Designing a nanobody against a Rhizobacter polyketide cyclase

The target, a polyketide cyclase from an unclassified Rhizobacter: MLQDVRIVTTSIAVPWQVVYEFARQPSLLPQWASGLAAGIVEEDGRWFGDSPMGRVQIEMAPDNPYGVLDHDVTLPDGTVFSNPMRAVANGDGCELSFTVFRADGVDSAQFEKDCAHVAGDLQALKRLMESRAHR

The starting nanobody, numbered sequentially along its chain: QVQLQESGGGLVQAGGSLRLSCAASGRTYSIYTMAWFRQTPGKEREFVAAIILSSGSTLYADSVKGRLTISRGNAKNTVSLQMNVLKPDDTAVYYCAANGANSYKGYAYWGQGTQVTVSS

Predicted complex (target, then binder):
């Protein structure tokens, strides 16, 4: 059975390779991903953040030449939330996309909030990247 | 529908080892994670370990870290639980569980369980 989905996008006036290199680093997630503003820690090559649902593991896609920024968030009970994310060229800049699935157990109102949350995080990343480019 | 079949349970002396296996069959294309849980009579099921099938990434309960190892098996959609330095407290029915991604409703598929008994 298909889940409801929304693709949230933003255009960033910075080359996509620069955006990709910044966004793939788990240690930098707290600078733009509001759900991890409390921080992220590395233990034995694995990355963990605190969340309302407990301590979660975050696994980024391996380094790749395609702009794949997919990441999995694993809850303490081992259940996984997949977060497909891509950085591609848009002229001299970047088009960033994030696929938001309506998880099983999430109603439509909460799904709209989740999409808005992701949109806010992508706007934060845009502002961060564009401000760094002026230096 | 997904069916899960566990194997490898039994009686073992404290300090010994066992290897549990679980094979998934049916509509297995929807499985993202496989996991082991355990349960003693009168208690809630306890998470033991999970593995993401595509990446091999693993997660362990603190109570078993360092002694129990989950891994992907030779066949697609199979996992095993290597259990070393077993203690009487590890005595339980061990359940294989499986789920797709993106659900807050927990694991959708469960095996029948296999008994592990650790004698002192």
């Amino acid at each position: 059975m298909l889940q409801d989905v929304r693709i949230v996008t933003t255009s960033i006036a910075v080359p996509w390779q620069v955006v990709y290199e910044f966004a793939r680093q788990p240690s930098l997630l707290p600078q733009w991903a509001s759900g991890l503003a409390a921080g992220i820690v590395e233990e034995d090559g694995r990355w963990f953040g605190d969340s309302p649902m407990g301590r979660v593991q975050i696994e980024m896609a391996p380094d790749n030449p395609y702009g794949v920024l997919d990441h999995d968030v694993t809850l303490p009970d081992g259940t996984v939330f997949s977060n497909p994310m891509r950085a591609v060229a848009n002229g001299d800049g970047c088009e960033l996309s994030f696929t938001v699935f309506r998880a099983d157990g999430v109603d439509s109102a909460q799904f709209e909030k989740d999409c808005a949350h992701v949109a806010g995080d992508l706007q934060a990343l845009k502002r961060l990247m564009e401000s760094r480019a002026h230096r | 529908q997904v069916q899960l079949q566990e194997s490898g349970g039994g009686l073992v002396q404290a300090g010994g080892s066992l290897r549990l296996s679980c094979a998934a069959s049916g509509r297995t294309y929807s499985i993202y994670t496989m996991a082991w849980f355990r349960q003693t009579p009168g208690k809630e099921r306890e998470f033991v370990a999970a593995i993401i099938l595509s990446s091999g990434s693993t997660l362990y309960a603190d109570s078993v870290k360092g002694r129990l190892t989950i891994s992907r098996g030779n066949a697609k959609n199979t996992v095993s639980l290597q259990m070393n330095v077993l203690k009487p407290d590890d005595t339980a029915v061990y359940y294989c569980a499986a789920n797709g991604a993106n659900s807050y409703k927990g694991y959708a598929y469960w095996g029948q369980g296999t008994q592990v008994t650790v004698s002192s």

Every structure and binding outcome here comes from computed predictions of the interface, not from measurement.

Round 1. If Ser55→Arg goes into the binder's CDR2, is the predicted complex more or less stable? Result: More stable. Serine hydrogen-bonds to target Glu59. Arginine lies against that glutamate, hydrogen-bonds to the target's Met60 backbone and forms a salt bridge with its Asp72. A long, positive side chain appears to suit this acidic patch, and the substitution enters the working design.

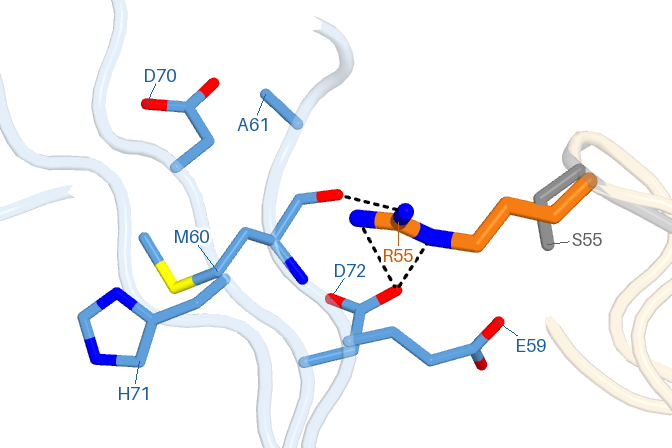
Ser55→Arg near target Glu59, Met60 and Asp72, with the old side chain gray, the new one orange and target residues blue. Throughout, dashed lines are the polar contacts of just the one model drawn; the description keeps to bonds found in a majority of the models.

Round 2. Is the CDR3 variant with Ser103→Ala and Tyr107→Gln predicted to bind worse? Result: Yes, far worse. Ser103 rests on target Asp104, while Tyr107 hydrogen-bonds to the target backbone at Asp77 and Gly78 and leans on Thr79. The variant has no reliable pose. Losing the tyrosine is a plausible cause, but neither substitution is tested alone.

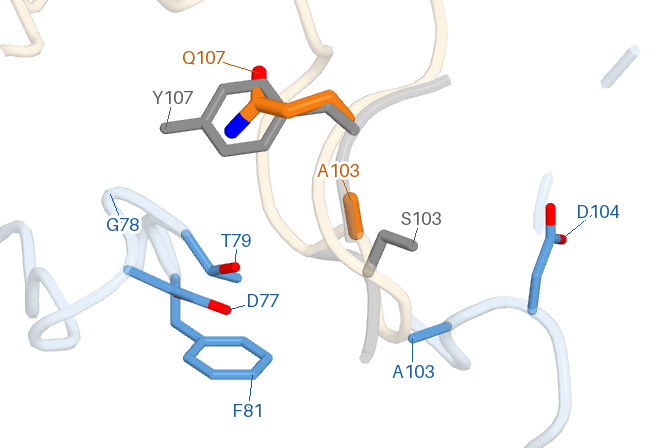
Tyr107→Gln and Ser103→Ala, with target Asp77, Gly78, Thr79 and Asp104.

Round 3. Do Ala101→Pro and Tyr104→Glu in CDR3 make any difference to predicted binding? Result: Yes, it is weaker. Ala101 only grazes the target, but Tyr104 packs against target Met53, Phe81, Ala103 and Val106 and pairs backbones with Asp104. Neither replacement holds a contact. Glutamate may be repelled by that aspartate, and proline may constrain the loop.

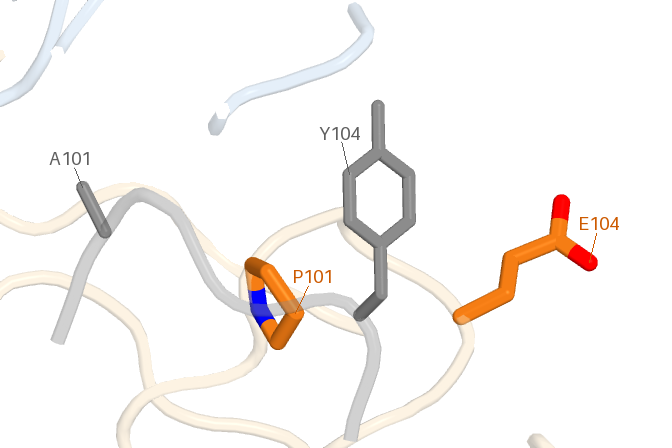
Tyr104→Glu and Ala101→Pro, with the old binder laid onto the new pose and no target residue near enough to draw.

Round 4. How do Tyr32→Glu in CDR1 and Leu59→Val in CDR2 change modelled engagement? Result: They weaken it greatly. Tyr32 hydrogen-bonds to target Asp72 and packs against it and Val80, whereas glutamate makes no lasting contact. Valine gives up leucine's contact with target Pro76 and only brushes Gln57 and Thr74. Placing an acid near Asp72 is a likely problem, though both substitutions may contribute.

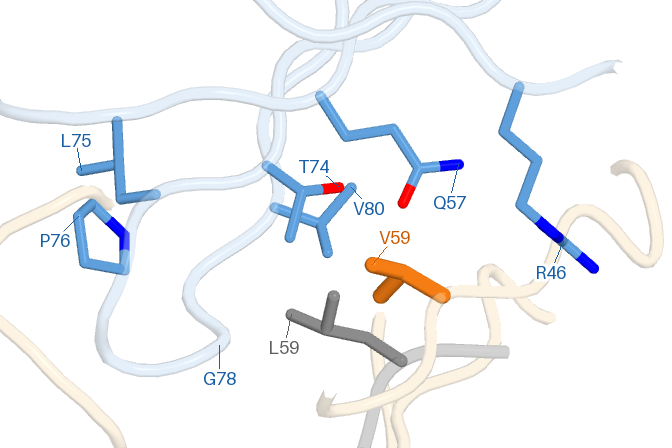
Leu59→Val, with target Gln57, Thr74 and Pro76.

Round 5. Does Leu59→Gln help or hurt the predicted interaction? Result: Neither, really. Leucine's packing against target Pro76 gives way to a hydrogen bond with the target's Leu75 backbone. The trade seems even, suggesting that this position accepts a polar side chain. The working design keeps leucine.

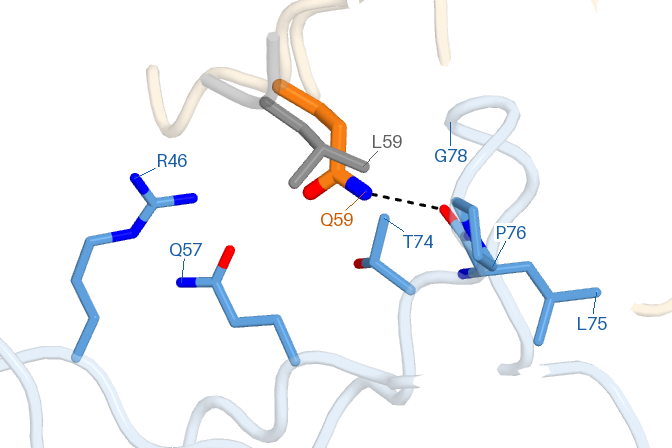
Leu59→Gln, with target Thr74, Leu75 and Pro76.

Round 6. With Ser54→Arg, Ser57→Thr and Ser103→Arg, is the modelled complex more or less stable? Result: Less stable. Position 54 stays clear of the target, Thr57 preserves the hydrogen bond to target Glu59, and Arg103 forms a salt bridge with target Asp104. However, binder Asn102 loses its contacts with target Ala103 and Asp104, and framework Phe47 leaves target Gly78. These losses may outweigh the gains.

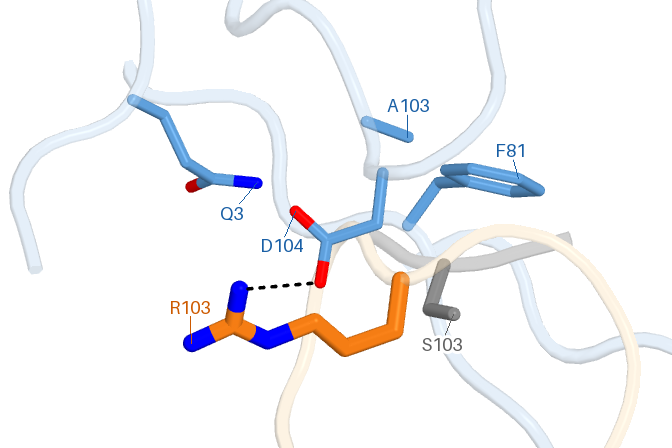
Ser103→Arg, with target Gln3, Phe81, Ala103 and Asp104.

Round 7. Is the variant with Ala101→Pro, Ser103→Arg and Lys105→Arg expected to bind worse? Result: Yes, worse. Proline skims the target as alanine does, and Arg103 packs on target Gln3 and pairs backbones with Asp104. Arg105 loses lysine's contacts with target Asp104 and Gly105, while binder Asn102 slips from target Ala103 and Asp104. CDR3 seems less well seated, though no single substitution can be blamed.

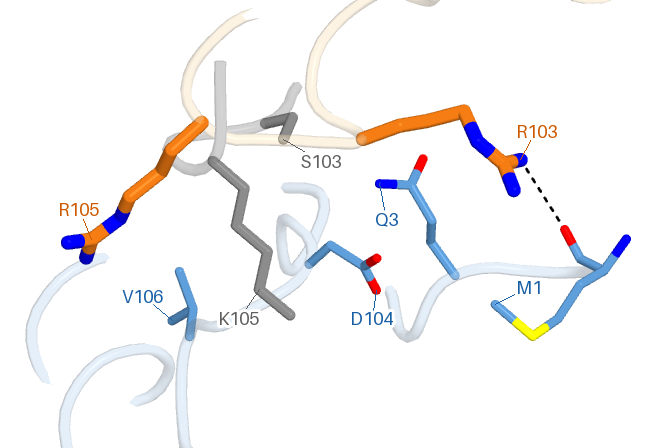
Ser103→Arg and Lys105→Arg near target Gln3 and Asp104, with the old binder laid onto the new pose.

Round 8. Does Asn102→Leu in CDR3 leave predicted binding any different from the working design's? Result: Yes, far weaker. Asn102 makes backbone hydrogen bonds with target Gln3, Val80 and Asp104, packs against Phe81, Phe101 and Ala103, and hydrogen-bonds to the Ser82 backbone. With leucine, no dependable pose emerges. Leucine is similar in size but has no side-chain amide, so that polar group probably anchors the loop.

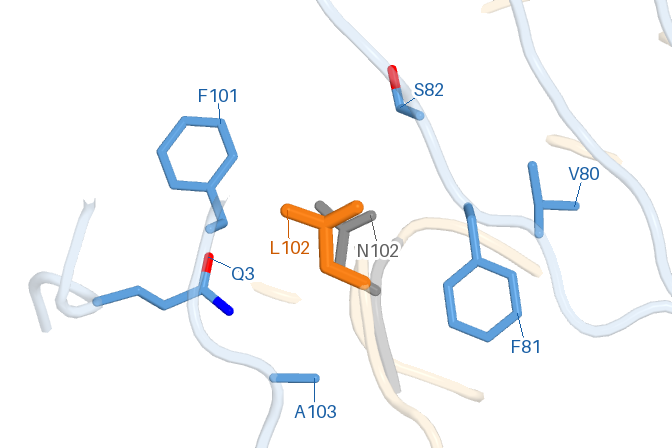
Asn102→Leu, with target Gln3, Val80, Phe81, Ser82 and Phe101.

Round 9. What do Tyr32→Pro and Thr58→Asn do to predicted engagement? Result: They weaken it sharply. Tyr32 contacts target Asp72 and Val80, and the backbone of Thr58 in CDR2 hydrogen-bonds to target Arg46. The variant cannot be placed with confidence. Asparagine could in principle keep a backbone bond, so suspicion falls more on proline, which lacks tyrosine's reach and hydroxyl.

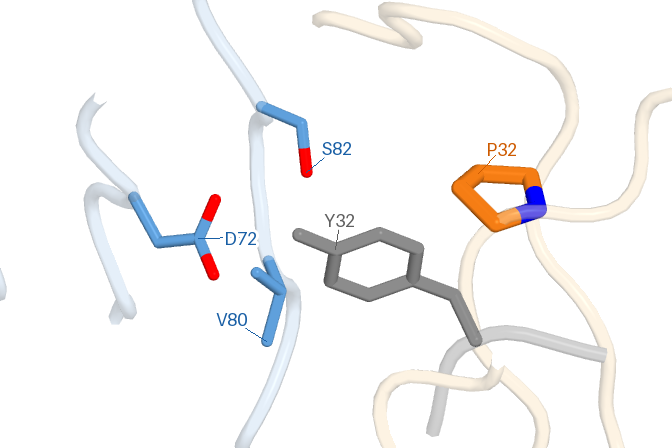
Tyr32→Pro, with target Asp72, Val80 and Ser82.

Round 10. Do Arg55→Ser, Ser103→Arg and Tyr104→Glu help or hurt the modelled interaction? Result: They hurt it badly. Arg103 gains a salt bridge with target Asp104, but Glu104 only grazes that residue and loses tyrosine's packing. Ser55 gives up the bonds to target Met60 and Asp72. This reverses the gain of round 1, and the added acid probably compounds the loss.

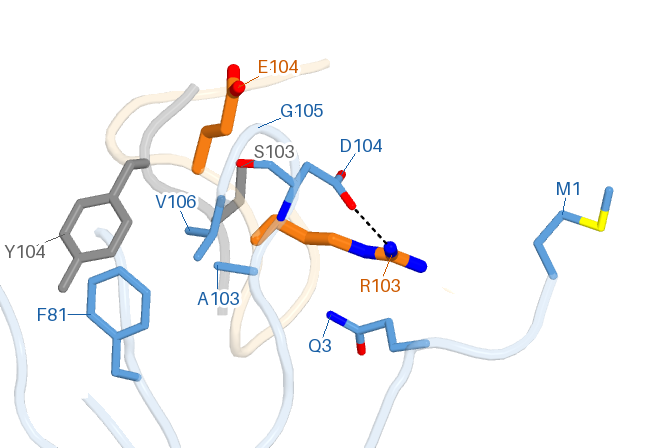
Ser103→Arg and Tyr104→Glu, with target Gln3, Phe81, Asp104 and Val106.

Round 11. If Tyr32→Ile, Arg55→Leu and Tyr104→Arg go in, is the predicted complex more or less stable? Result: Far less stable. No trustworthy pose remains. Tyr32 and Arg55 both bond to target Asp72, which neither hydrophobic replacement can do. That could explain the loss, leaving unknown the effect of exchanging Tyr104's packing for arginine's charge.

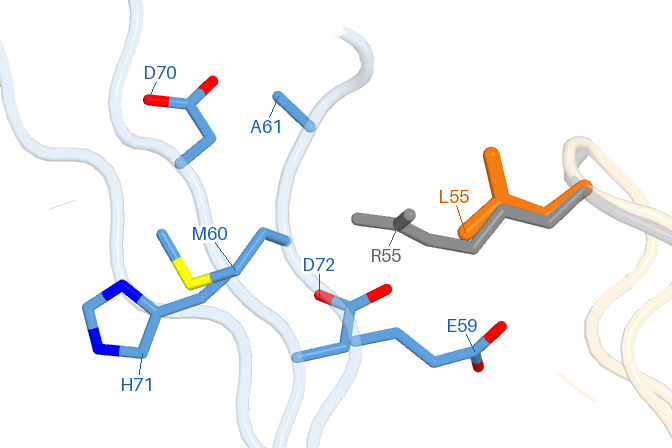
Arg55→Leu near target Glu59, Met60 and Asp72, with the variant laid onto the earlier design's pose.

Round 12. Is the variant with Arg55→Phe and Lys105→Thr predicted to bind worse? Result: Yes, much worse. Its placement is uncertain. Phenylalanine cannot reproduce arginine's salt bridge with target Asp72, and threonine is shorter than the lysine lying against target Asp104 and Gly105. Both remove positive charge beside acidic residues, a plausible shared cost.

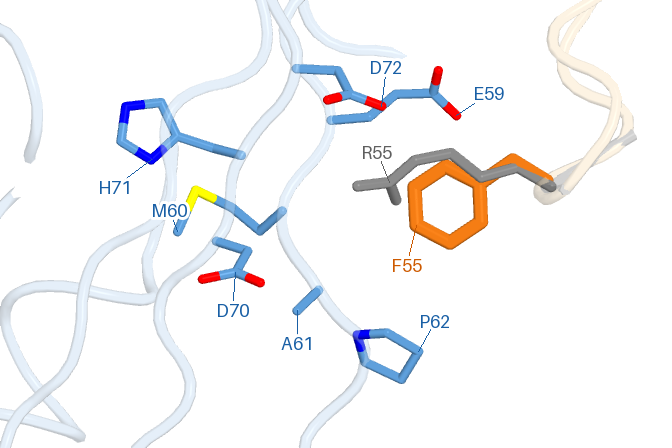
Arg55→Phe near target Glu59, Met60 and Asp72, with the variant laid onto the earlier design's pose.

Round 13. Do Ser30→Gly, Ala50→Val and Ser103→Arg make any difference to predicted binding? Result: Yes, it is stronger. Position 30 in CDR1 has no steady contact either way. In CDR2, Ala50 grazes target Gly78, and valine also brushes Thr74 and Val80. Arg103 makes a salt bridge and a backbone bond with target Asp104. Binder Thr33 and Ile52 gain packing on target Val80 and Asp72 respectively, although Asn102 loses target Val80 and Phe81. A snugger fit may be responsible, but Arg103 also appears in losing rounds, so credit belongs to the combination. All three enter the working design.

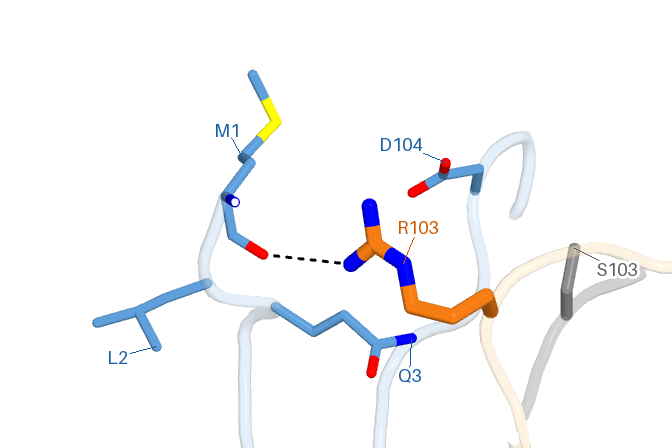
Ser103→Arg near target Gln3 and Asp104, with the old binder laid onto the new pose.

Round 14. How do Leu59→Tyr and Asn102→Ile change computed engagement? Result: They weaken it. Leu59 now rests on target Thr74, and tyrosine extends that packing to Phe48 and Gln57. Isoleucine keeps only a contact with target Gln3, losing asparagine's hydrogen bonds and its packing on Ser82 and Phe101. Binder Arg103 gains contacts, but as in round 8, the missing amide seems costly.

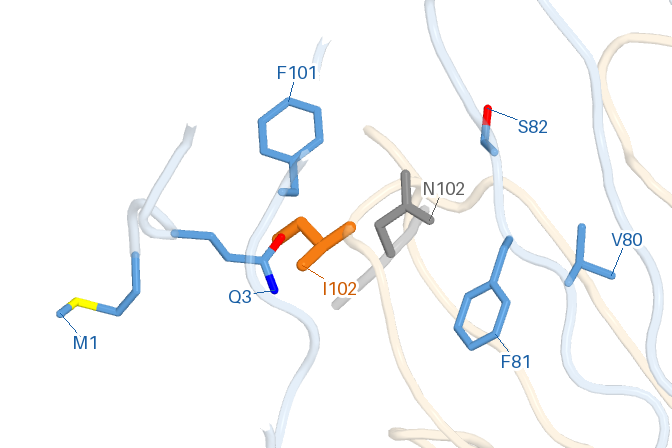
Asn102→Ile, with target Gln3, Ser82 and Phe101.

Round 15. Do Tyr32→Ser and Arg55→Tyr help or hurt the predicted interaction? Result: They hurt it severely. The variant finds no convincing pose. Both original residues bond to target Asp72. Although both replacements carry hydroxyls, serine is probably too short to stand in for Tyr32, and tyrosine lacks Arg55's charge.

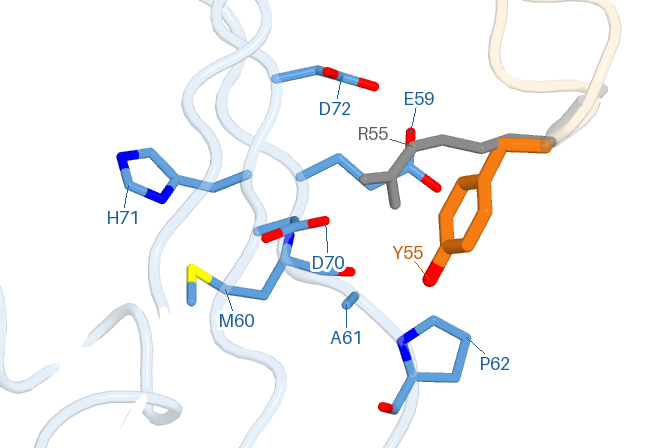
Arg55→Tyr near target Glu59, Met60 and Asp72, with the variant laid onto the earlier design's pose.

Round 16. With Ser54→Arg and Tyr104→Ser, is the modelled complex more or less stable? Result: More stable. Position 54 still has no steady contact. Tyr104 by now touches only target Asp104, through packing and a hydrogen bond, and serine just brushes target Ala103 and Asp104. The contacts do not explain the improvement. Both substitutions join the working design.

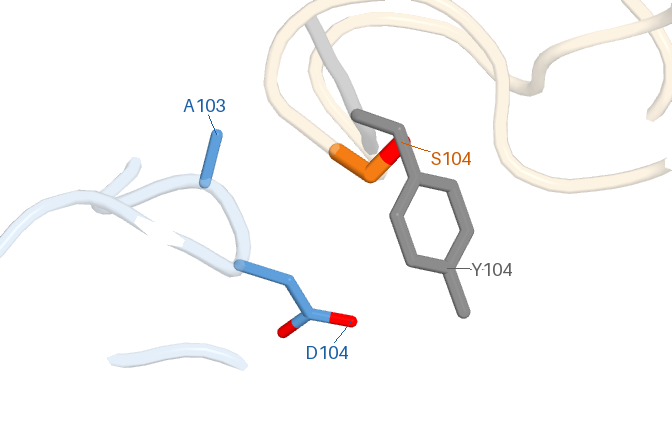
Tyr104→Ser, with target Ala103 and Asp104.

Round 17. Is the Val50→Glu variant expected to bind worse? Result: Yes, far worse. Valine lightly touches target Thr74, Gly78 and Val80, and with glutamate no credible pose is found. A larger, charged side chain would probably be crowded against this uncharged surface, with no positive partner to offset its burial.

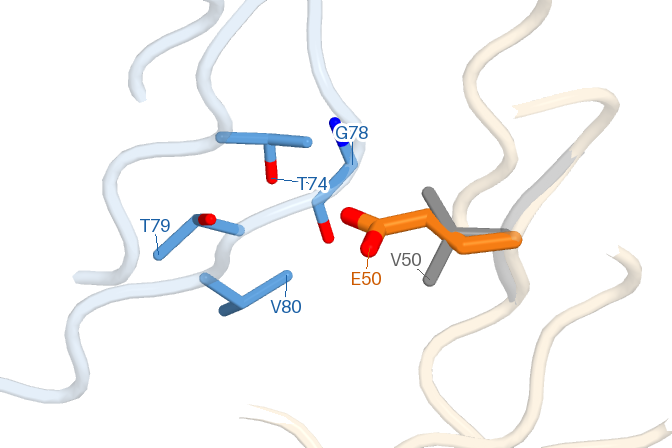
Val50→Glu near target Thr74, Gly78 and Val80, with the variant laid onto the earlier design's pose.

Round 18. Does Ser104→Gly leave predicted binding any different? Result: No, essentially the same. Serine grazes target Ala103 and Asp104, and glycine also skims Thr79 and Phe81. A few contacts appear elsewhere, but the serine side chain seems to contribute little. The working design keeps it.

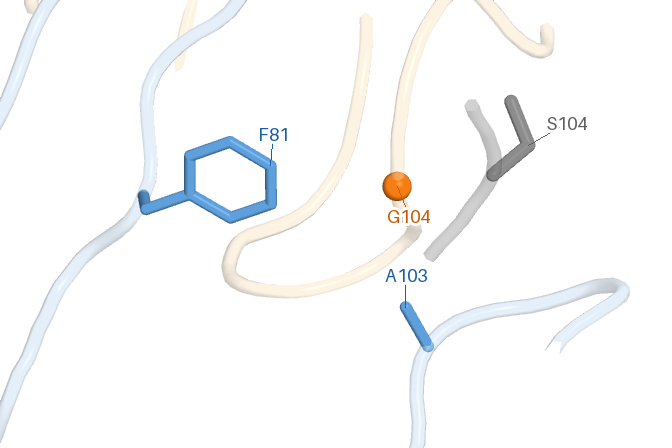
Ser104→Gly near target Phe81 and Ala103, with the old binder laid onto the new pose.

The best design is that of round 16, carrying Ser30→Gly, Ala50→Val, Ser54→Arg, Ser55→Arg, Ser103→Arg and Tyr104→Ser. It has a confidently modelled interface and is predicted to bind far better than the starting nanobody.

Its sequence: QVQLQESGGGLVQAGGSLRLSCAASGRTYGIYTMAWFRQTPGKEREFVAVIILRRGSTLYADSVKGRLTISRGNAKNTVSLQMNVLKPDDTAVYYCAANGANRSKGYAYWGQGTQVTVSS

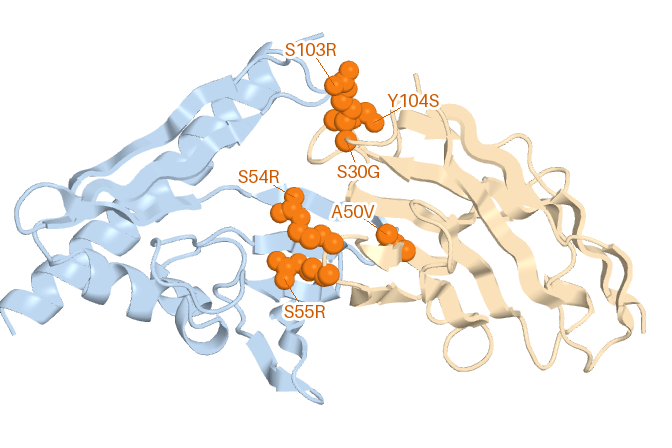
The final complex, with the target pale blue, the binder pale orange and side chains that differ from the start shown as orange spheres.

For this target, the predictions favor a binder that meets the acidic patch at Glu59 and Asp72 with positive charge and hydrogen-bond donors. Binder Arg55 has the clearest support, with Tyr32 and Ser57 alongside it. Every variant replacing Tyr32 fares far worse, though each carries other substitutions too. Binder position 102 favors asparagine, whose amide can bond to the target's Ser82 backbone.

Around target Thr74 to Val80, the models favor a small, nonpolar residue at binder position 50, with packing from Thr33, Phe47, Ile52 and Tyr107. Position 59 accepts leucine or glutamine. Arg103 fits beside target Asp104 in the right combination, although the final model retains only their backbone bond. In that design, position 104 needs no large side chain.

The predictions argue against hydrophobic replacements at binder positions 55 and 102 and against glutamate at 50. With less certainty, they also disfavor glutamate at 32 or 104, proline at 101, and replacing Lys105 or Tyr107.